Substitutions in a minibinder against a cyanobacterial four helix bundle protein

The target was a four helix bundle protein from Cyanophyceae.

Target sequence: MNVSTLSTTHPTARQRRLKAIVKCLVIELGYLEYCLAEGWEDDHVQTAAVSLDTAIDCLNEHLSS

Starting binder sequence: NARLEKAAKREIEKMLRLFQNILKEIKEKEEEEEEEEEEEEEIKEELEELKEDIKALMIMAKKFDEEAYRELEELLEEVERRLQ

Backbone model:
Amino acid sequence: MNVSTLSTTHPTARQRRLKAIVKCLVIELGYLEYCLAEGWEDDHVQTAAVSLDTAIDCLNEHLSS
Amino acid sequence: NARLEKAAKREIEKMLRLFQNILKEIKEKEEEEEEEEEEEEEIKEELEELKEDIKALMIMAKKFDEEAYRELEELLEEVERRLQ
């Protein structure tokens, strides 16, 4: 048994993981945006939402390449 | 609530971009020369999963983002064609 299965699976598993991460981040961003819309505006919550928004875009850019 | 609607629209559009990226990867797998039966099965499973994800997002998009809904319809049609 050689390591080729692990090597080939690692890139595929990594991409699958990244897709799942994007899905999760969008869901969590939705919750933060809900909090902001309900008037729970806090500088840290706003900063977290902006940061998540950016991270999602970066990951989507990576996945599109 | 206008703020929530705008947030939903942004989130739908990020998911749409993700689905476009997934389909692009599937197309690249399909374009590889000679596919073995196991690879064809895996590709079909990925297309089936993407199809269901698209349908689920279309429910939300119909309510919050008409433009994204139309893009999802086109994506769904392409996925369904590849499953035939």
């Amino acid at each position: 048994m050689n390591v080729s299965t692990l090597s080939t699976t690692h890139p595929t598993a990594r991409q699958r993981r990244l897709k799942a991460i994007v899905k999760c981040l969008v869901i969590e961003l939705g919750y933060l945006e809900y909090c902001l819309a309900e008037g729970w505006e806090d500088d840290h919550v706003q900063t977290a939402a902006v940061s998540l928004d950016t991270a999602i875009d970066c990951l989507n850019e990576h996945l599109s390449s | 609530n206008a703020r929530l609607e705008k947030a939903a629209k942004r989130e739908i559009e990020k998911m749409l971009r993700l689905f476009q990226n997934i389909l692009k990867e599937i197309k690249e797998k399909e374009e590889e020369e000679e596919e073995e039966e196991e690879e064809e099965e895996e590709i079909k499973e990925e297309l089936e999963e993407l199809k269901e994800d698209i349908k689920a997002l279309m429910i939300m998009a119909k309510k919050f983002d008409e433009e994204a809904y139309r893009e999802l319809e086109e994506l769904l049609e392409e996925v369904e064609r590849r499953l035939q």

All structures and binding changes described here were computed, and none was checked by experiment.

The first candidate combined R3I and K14V and was predicted to bind much more weakly than the starting design, the initial baseline. In the binder's first helix, Arg3 had rested against target Leu36 and Ala37, while Lys14 had formed salt bridges with target Asp53 and Asp57. The candidate could not be placed reliably on the target. Losing those charge pairs was a plausible cause, although neither substitution was tested alone.

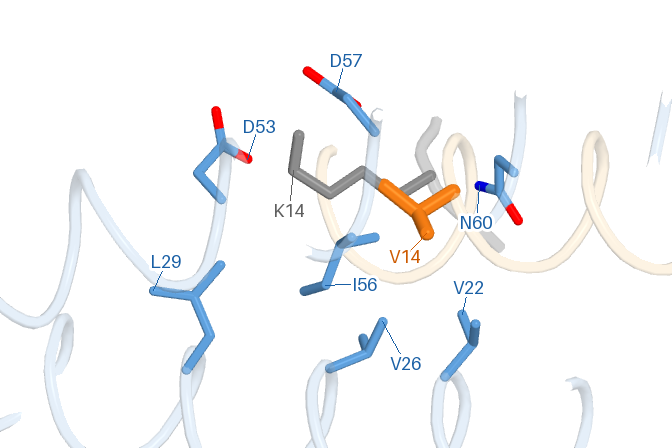
K14V near target Asp53, Ile56 and Asp57, with the old side chain gray, the new one orange and target residues blue. The close-ups each come from a single predicted structure, whose polar contacts are dashed; the text follows the consensus of the predictions, so the two can differ.

With L4F and I22Y, computed binding went down sharply. Binder Leu4 had touched target Ala37, and Ile22, farther along the same helix, had touched target Lys19. No dependable complex emerged, perhaps because one or both sites lacked room for an aromatic ring.

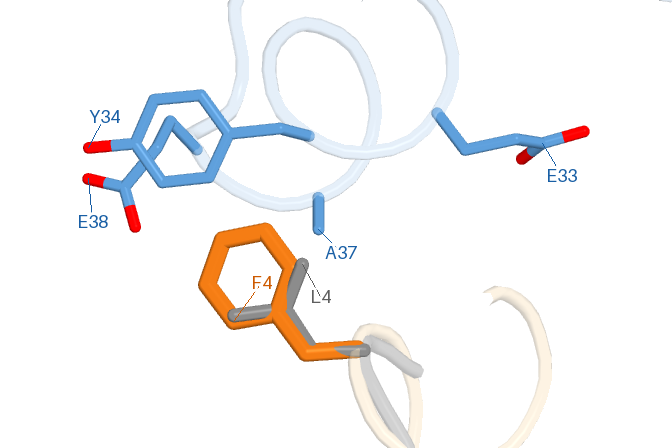
L4F, overlaid on the baseline pose, near target Glu33, Tyr34 and Ala37.

The pair N1S and E25D was predicted to be neutral and was not kept. Binder Asn1 had only grazed target Ala37, so little was lost when serine made no lasting contact. Binder Asp25, although shorter than glutamate, preserved the salt bridge to target Lys19.

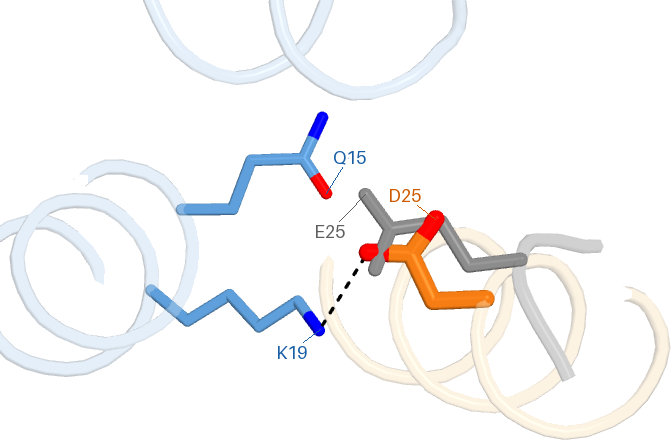
E25D beside target Gln15 and Lys19.

R17W together with E25D was predicted to improve binding greatly. Binder Arg17 had contacted only target Asn60, whereas the broad tryptophan ring lay across Asp57, Asn60 and Glu61, and the residue hydrogen bonded to target Ser64. Binder Asn21 also gained a hydrogen bond to that serine. Since E25D had appeared in a neutral candidate, Trp17 was the likelier source of the gain. Both substitutions entered the baseline.

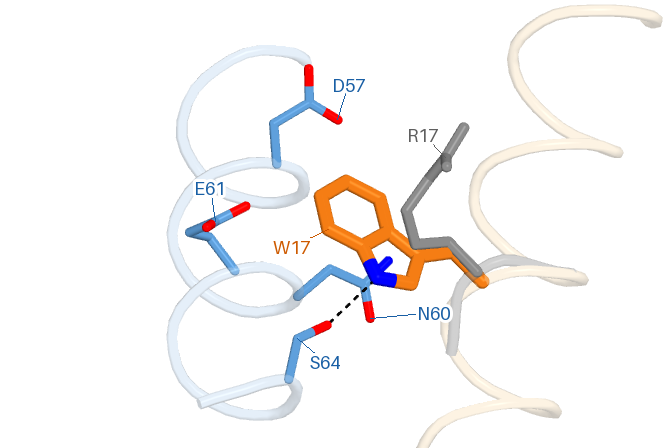
R17W beside target Asp57, Asn60, Glu61 and Ser64.

A candidate carrying A7Y and R10M was predicted to bind far more weakly, and its position on the target was uncertain. Binder Ala7 had sat against target Glu33, and binder Arg10 had paired with target Asp53. Methionine could not supply that salt bridge, and tyrosine may have crowded a site suited to a methyl group.

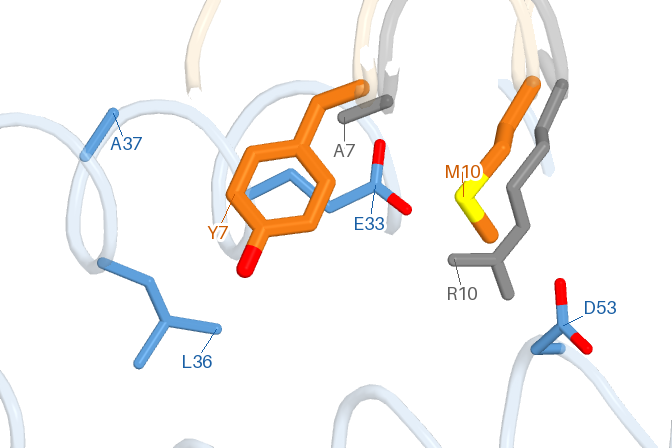
A7Y and R10M near target Glu33, Leu36, Ala37 and Asp53.

L18F with E49R was predicted to be strongly deleterious and gave no trustworthy complex. Binder Leu18 had nestled against target Lys19, Val22 and Lys23, while Glu49, in the binder's second helix, lay at the edge of contact with that same Lys23. Either the larger ring or a new positive charge near the lysine could have been responsible.

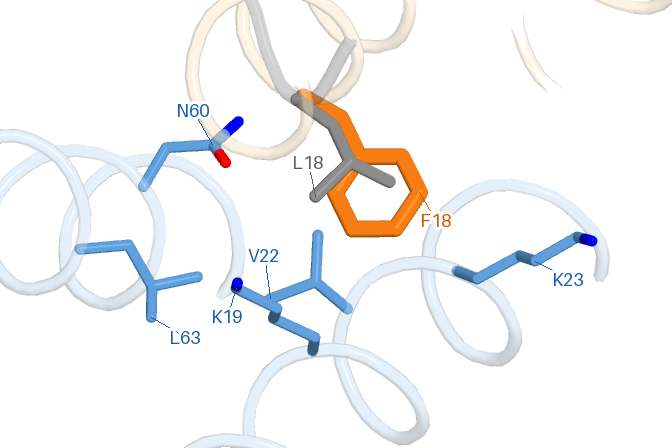
L18F among target Lys19, Val22 and Lys23.

When R3W was combined with A7Y, computed binding fell steeply. Binder Arg3 had touched target Leu36 and hydrogen bonded to Gln46; tryptophan gave up both and met target Ala37, which binder Leu4 no longer reached. Binder Tyr7 still touched only target Glu33. The two large rings may have disturbed the seating of this end of the helix.

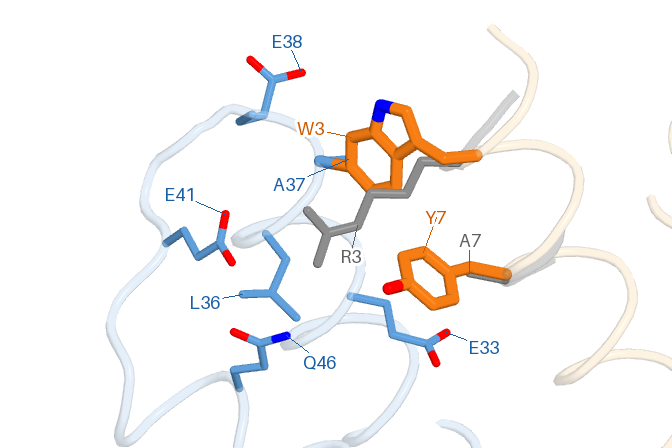
R3W and A7Y near target Glu33, Leu36, Ala37 and Gln46.

On its own, L18Y was predicted to impair binding severely. With the leucine that had fitted against target Lys19, Val22 and Lys23 replaced, the binder found no well-defined placement. The valine and the hydrocarbon stems of the lysines offered a nonpolar patch that probably suited leucine better than a rigid ring bearing a hydroxyl group.

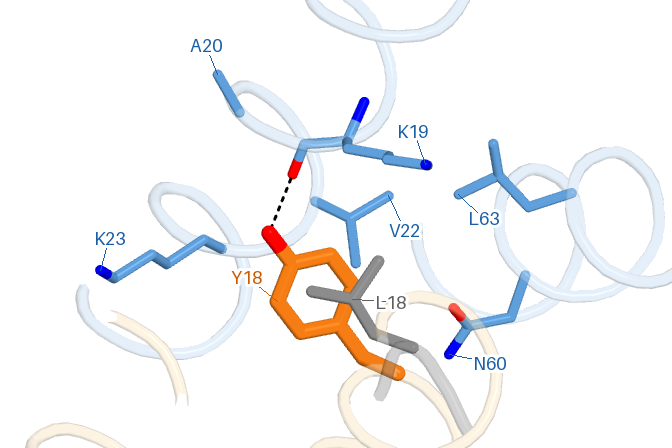
L18Y among target Lys19, Val22, Lys23 and Leu63.

The K24R candidate was predicted to bind more tightly and became the baseline. Binder Lys24 had hydrogen bonded to the backbone of target Ser64. Arginine reached the backbones of both Leu63 and Ser64 and also leaned against the serine. Its guanidinium group can donate hydrogen bonds in several directions, a likely advantage at the end of a target helix, where carbonyl oxygens are often free.

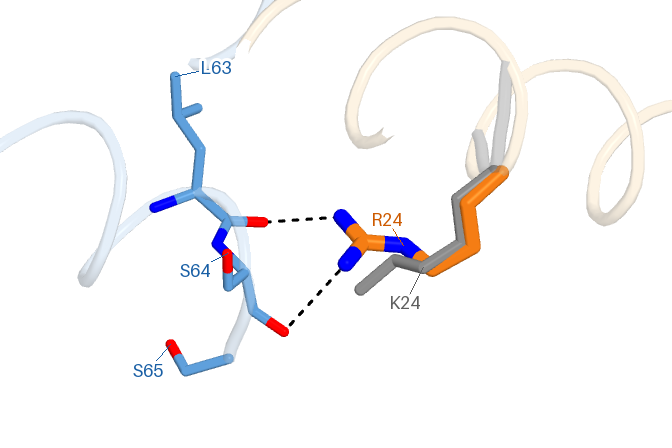
K24R beside target Leu63, Ser64 and Ser65.

D25F was predicted to be deleterious. Binder Asp25 had formed a salt bridge with target Lys19, which phenylalanine exchanged for contacts with target Gln15 and Leu63. The added nonpolar surface apparently did not repay the loss of a charge pair that either aspartate or glutamate could provide.

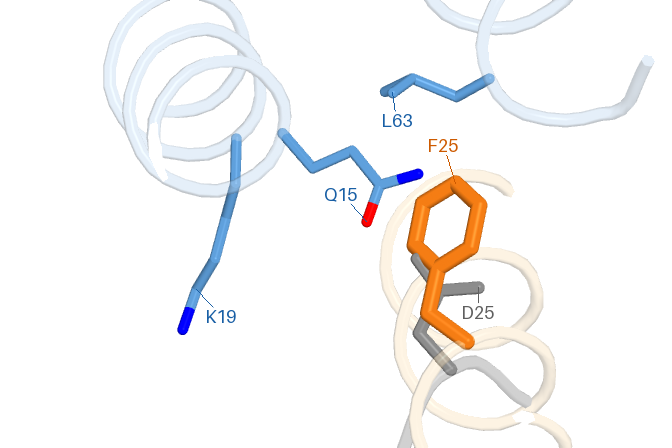
D25F near target Gln15, Lys19 and Leu63.

After the single substitution E11W, computed binding went down markedly. Binder Glu11 had lain against target Val26 and Leu29. Tryptophan kept the valine contact and hydrogen bonded to its backbone but left Leu29, while binder Lys14 and Met15 picked up nonpolar contacts nearby. These changes did not readily explain so large a loss.

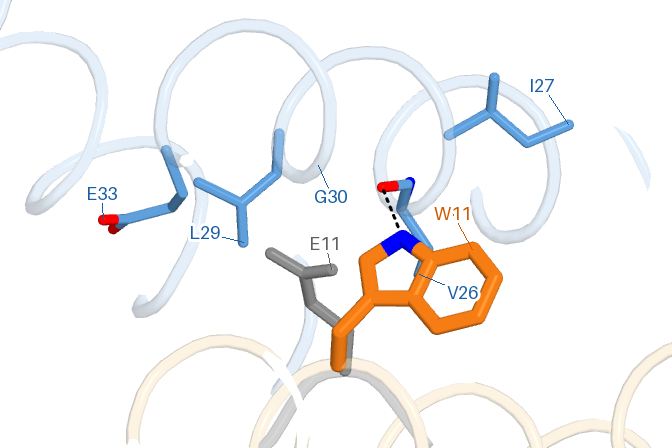
E11W near target Val26, Leu29 and Gly30.

Together, A7H and W17Q were predicted to impair binding greatly. Binder His7 added a hydrogen bond to target Glu33, but Gln17 retained only target Asn60 from among tryptophan's partners. Binder Asn21 also lost hydrogen bonds to target Asn60 and Ser64. The thinning of this network may have outweighed the new bond, though the bulk of histidine could also have contributed.

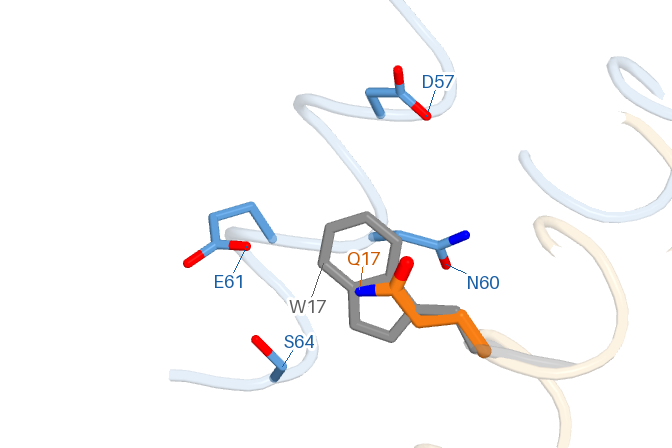
W17Q beside target Asp57, Asn60, Glu61 and Ser64.

A candidate with E11W and M15F was predicted to bind more weakly than the baseline. Binder Trp11 lay against target Val26 and Gly30, and Phe15 preserved methionine's contacts with target Lys23 and Val26. The penalty was smaller than for E11W alone, suggesting that phenylalanine partly offset it, but Phe15 was never examined without the tryptophan.

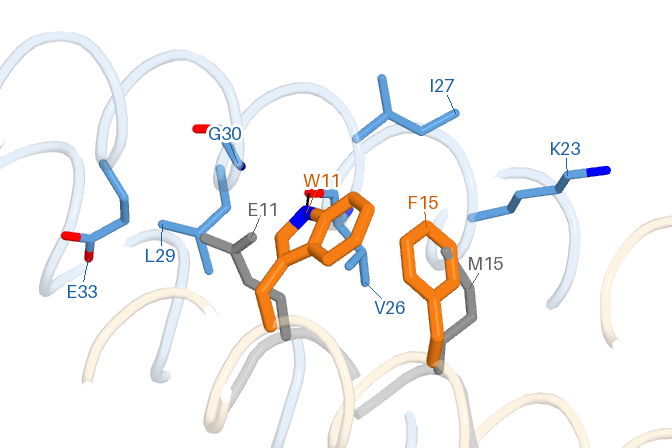
E11W and M15F near target Lys23, Val26 and Gly30.

R3V and L18E were jointly predicted to be highly deleterious, leaving the binding geometry unresolved. Valine could not reproduce the hydrogen bond from binder Arg3 to target Gln46. Binder Glu18 might have seemed a match for target Lys19 and Lys23, but it also brought a charge to the site beside target Val22, where shedding water would probably be costly.

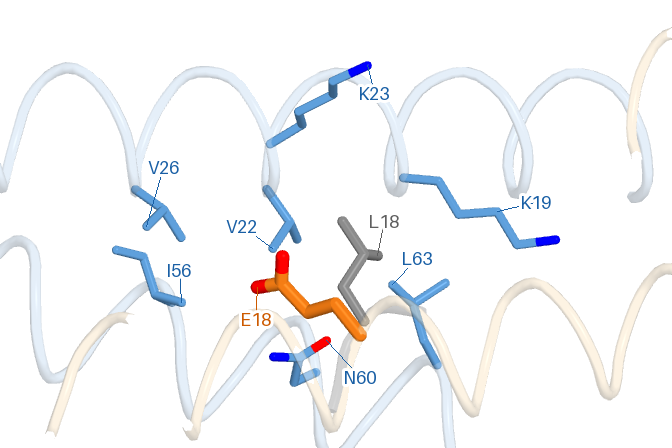
L18E, overlaid on the baseline pose, among target Lys19, Val22 and Lys23.

With E11K and M15L, computed binding went down. Binder Lys11 touched target Val26 but no longer Leu29, whereas Leu15 kept methionine's partners, target Lys23 and Val26. The lost contact or the charge reversal may have mattered, although the effect of the branched leucine could not be separated out.

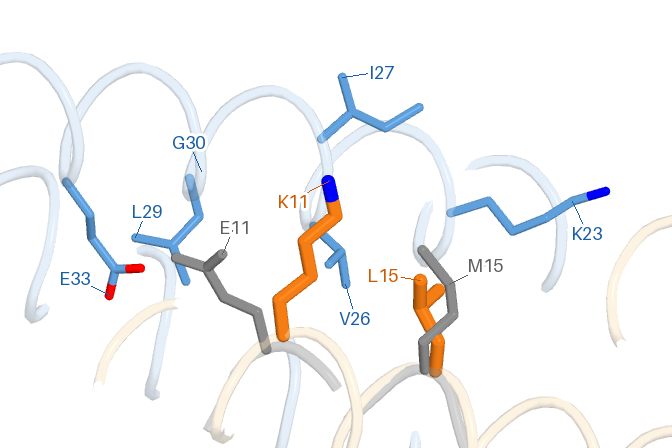
E11K and M15L near target Lys23, Val26 and Leu29.

The candidate bearing A7N and L18T was predicted to bind much more weakly and had no convincing bound arrangement. Asparagine put a larger, polar group next to target Glu33. Threonine, shorter and more polar than leucine, probably covered the patch around target Val22 less well.

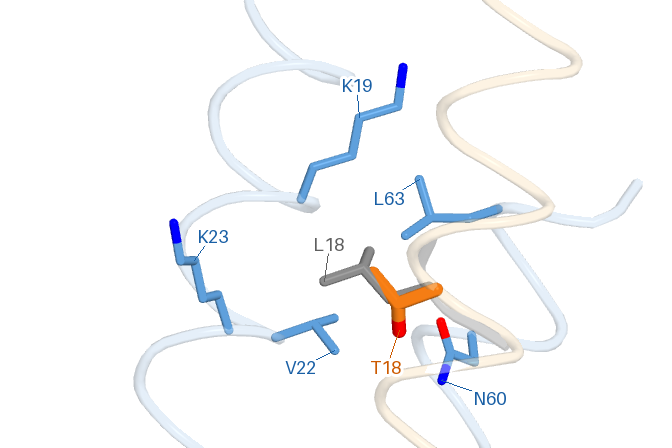
L18T, overlaid on the baseline pose, among target Lys19, Val22 and Lys23.

E11V with E13G was predicted to be beneficial, and both were carried into the baseline. Binder Val11 settled against target Leu29 and Gly30, where glutamate had met Val26 and Leu29. Binder Arg3 gained a hydrogen bond to the backbone of target Leu36, and binder Leu4 and Lys14 reached target Tyr34 and Val26, respectively. A compact nonpolar side chain facing glycine may have let the helices fit more closely. Binder position 13 made no stable target contact before or after, but an indirect contribution remained possible.

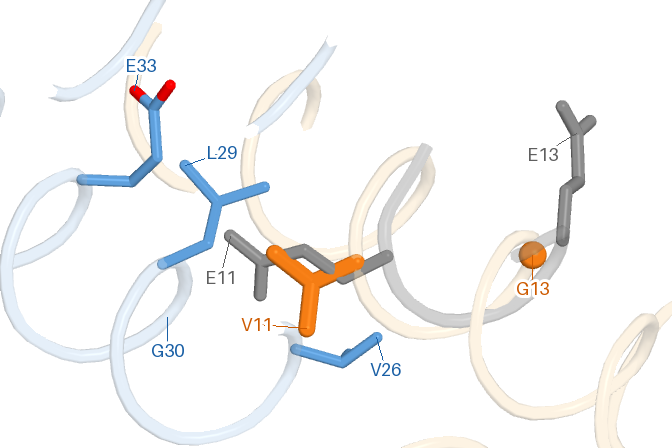
E11V and E13G, shown with target Val26, Leu29, Gly30 and Glu33.

W17R and L75M left computed binding essentially unchanged and were not adopted. Position 75, in the binder's third helix, had no lasting contact with the target. Unlike in the starting design, binder Arg17 now formed a salt bridge with target Glu61 and a hydrogen bond to Ser64, besides touching Asn60. In this setting, arginine could apparently stand in for tryptophan.

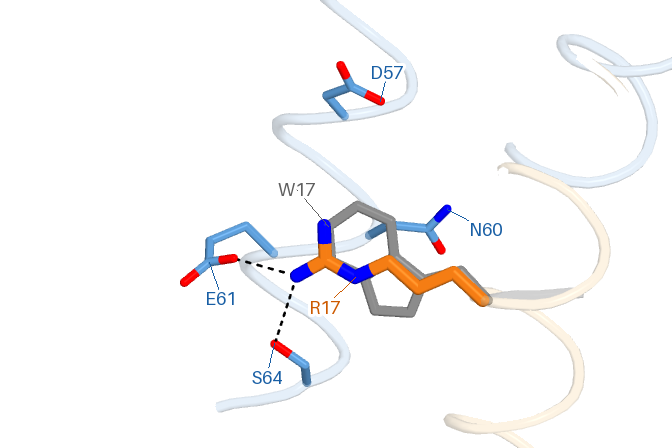
W17R beside target Asp57, Asn60, Glu61 and Ser64.

Pairing W17R with L18F was predicted to impair binding. Binder Arg17 made the same contacts as in the preceding neutral candidate, which pointed to Phe18 as the likelier cause. The ring kept leucine's partners and added target Leu63, but binder Met15 lost touch with target Lys23, and binder Lys29 came near the like-charged target Lys19. Accommodating the ring seemingly came at its neighbors' expense.

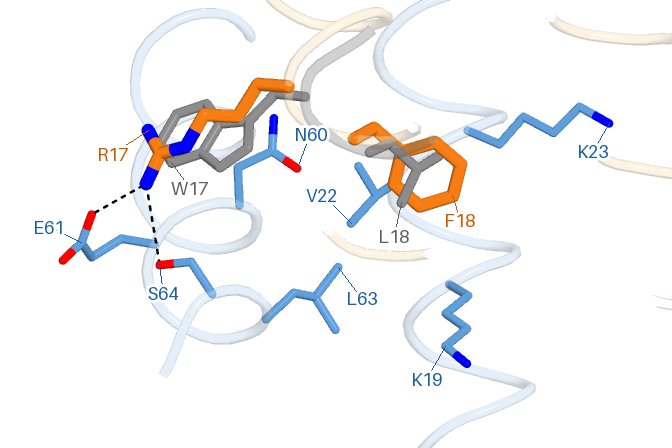
L18F and W17R near target Lys19, Val22, Lys23, Glu61 and Leu63.

The best design overall carried E11V, E13G, R17W, K24R and E25D. Its interface was modelled with confidence, and it was predicted to bind far more tightly than the starting design.

Final binder sequence: NARLEKAAKRVIGKMLWLFQNILRDIKEKEEEEEEEEEEEEEIKEELEELKEDIKALMIMAKKFDEEAYRELEELLEEVERRLQ

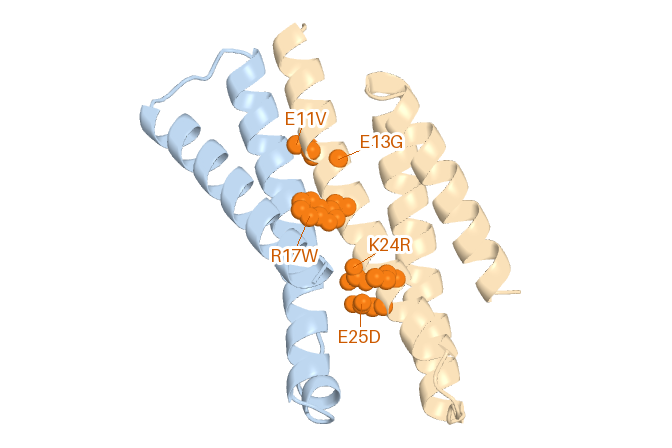
The whole final complex, with the target pale blue, the binder pale orange and the side chains that differ from the start as orange spheres.

The predictions favored a binder whose first helix carried most of the interface, with modestly sized nonpolar side chains at its center: alanine at 7, valine at 11, methionine at 15 and, most clearly, leucine at 18 against target Val22. Toward target Asn60 through Ser64, they favored a hydrogen bonding network built from binder Asn21, Arg24 and a residue at 17 able to reach target Ser64, either tryptophan or, in the final background, arginine.

Around this center, the favored design matched the target's charges. Binder Arg3, Arg10 and Lys14 faced the acidic target residues Glu41, Glu33, Asp53 and Asp57. An acidic residue at binder position 25 paired with target Lys19, and acidic residues of the second helix met target Arg16 and Lys23. The predictions argued against aromatic or polar replacements at 18, tryptophan at 11 and phenylalanine in place of the acid at 25. They also disfavored enlarging Ala7 or removing the positive charges at 3, 10 and 14, although that evidence came only from paired substitutions.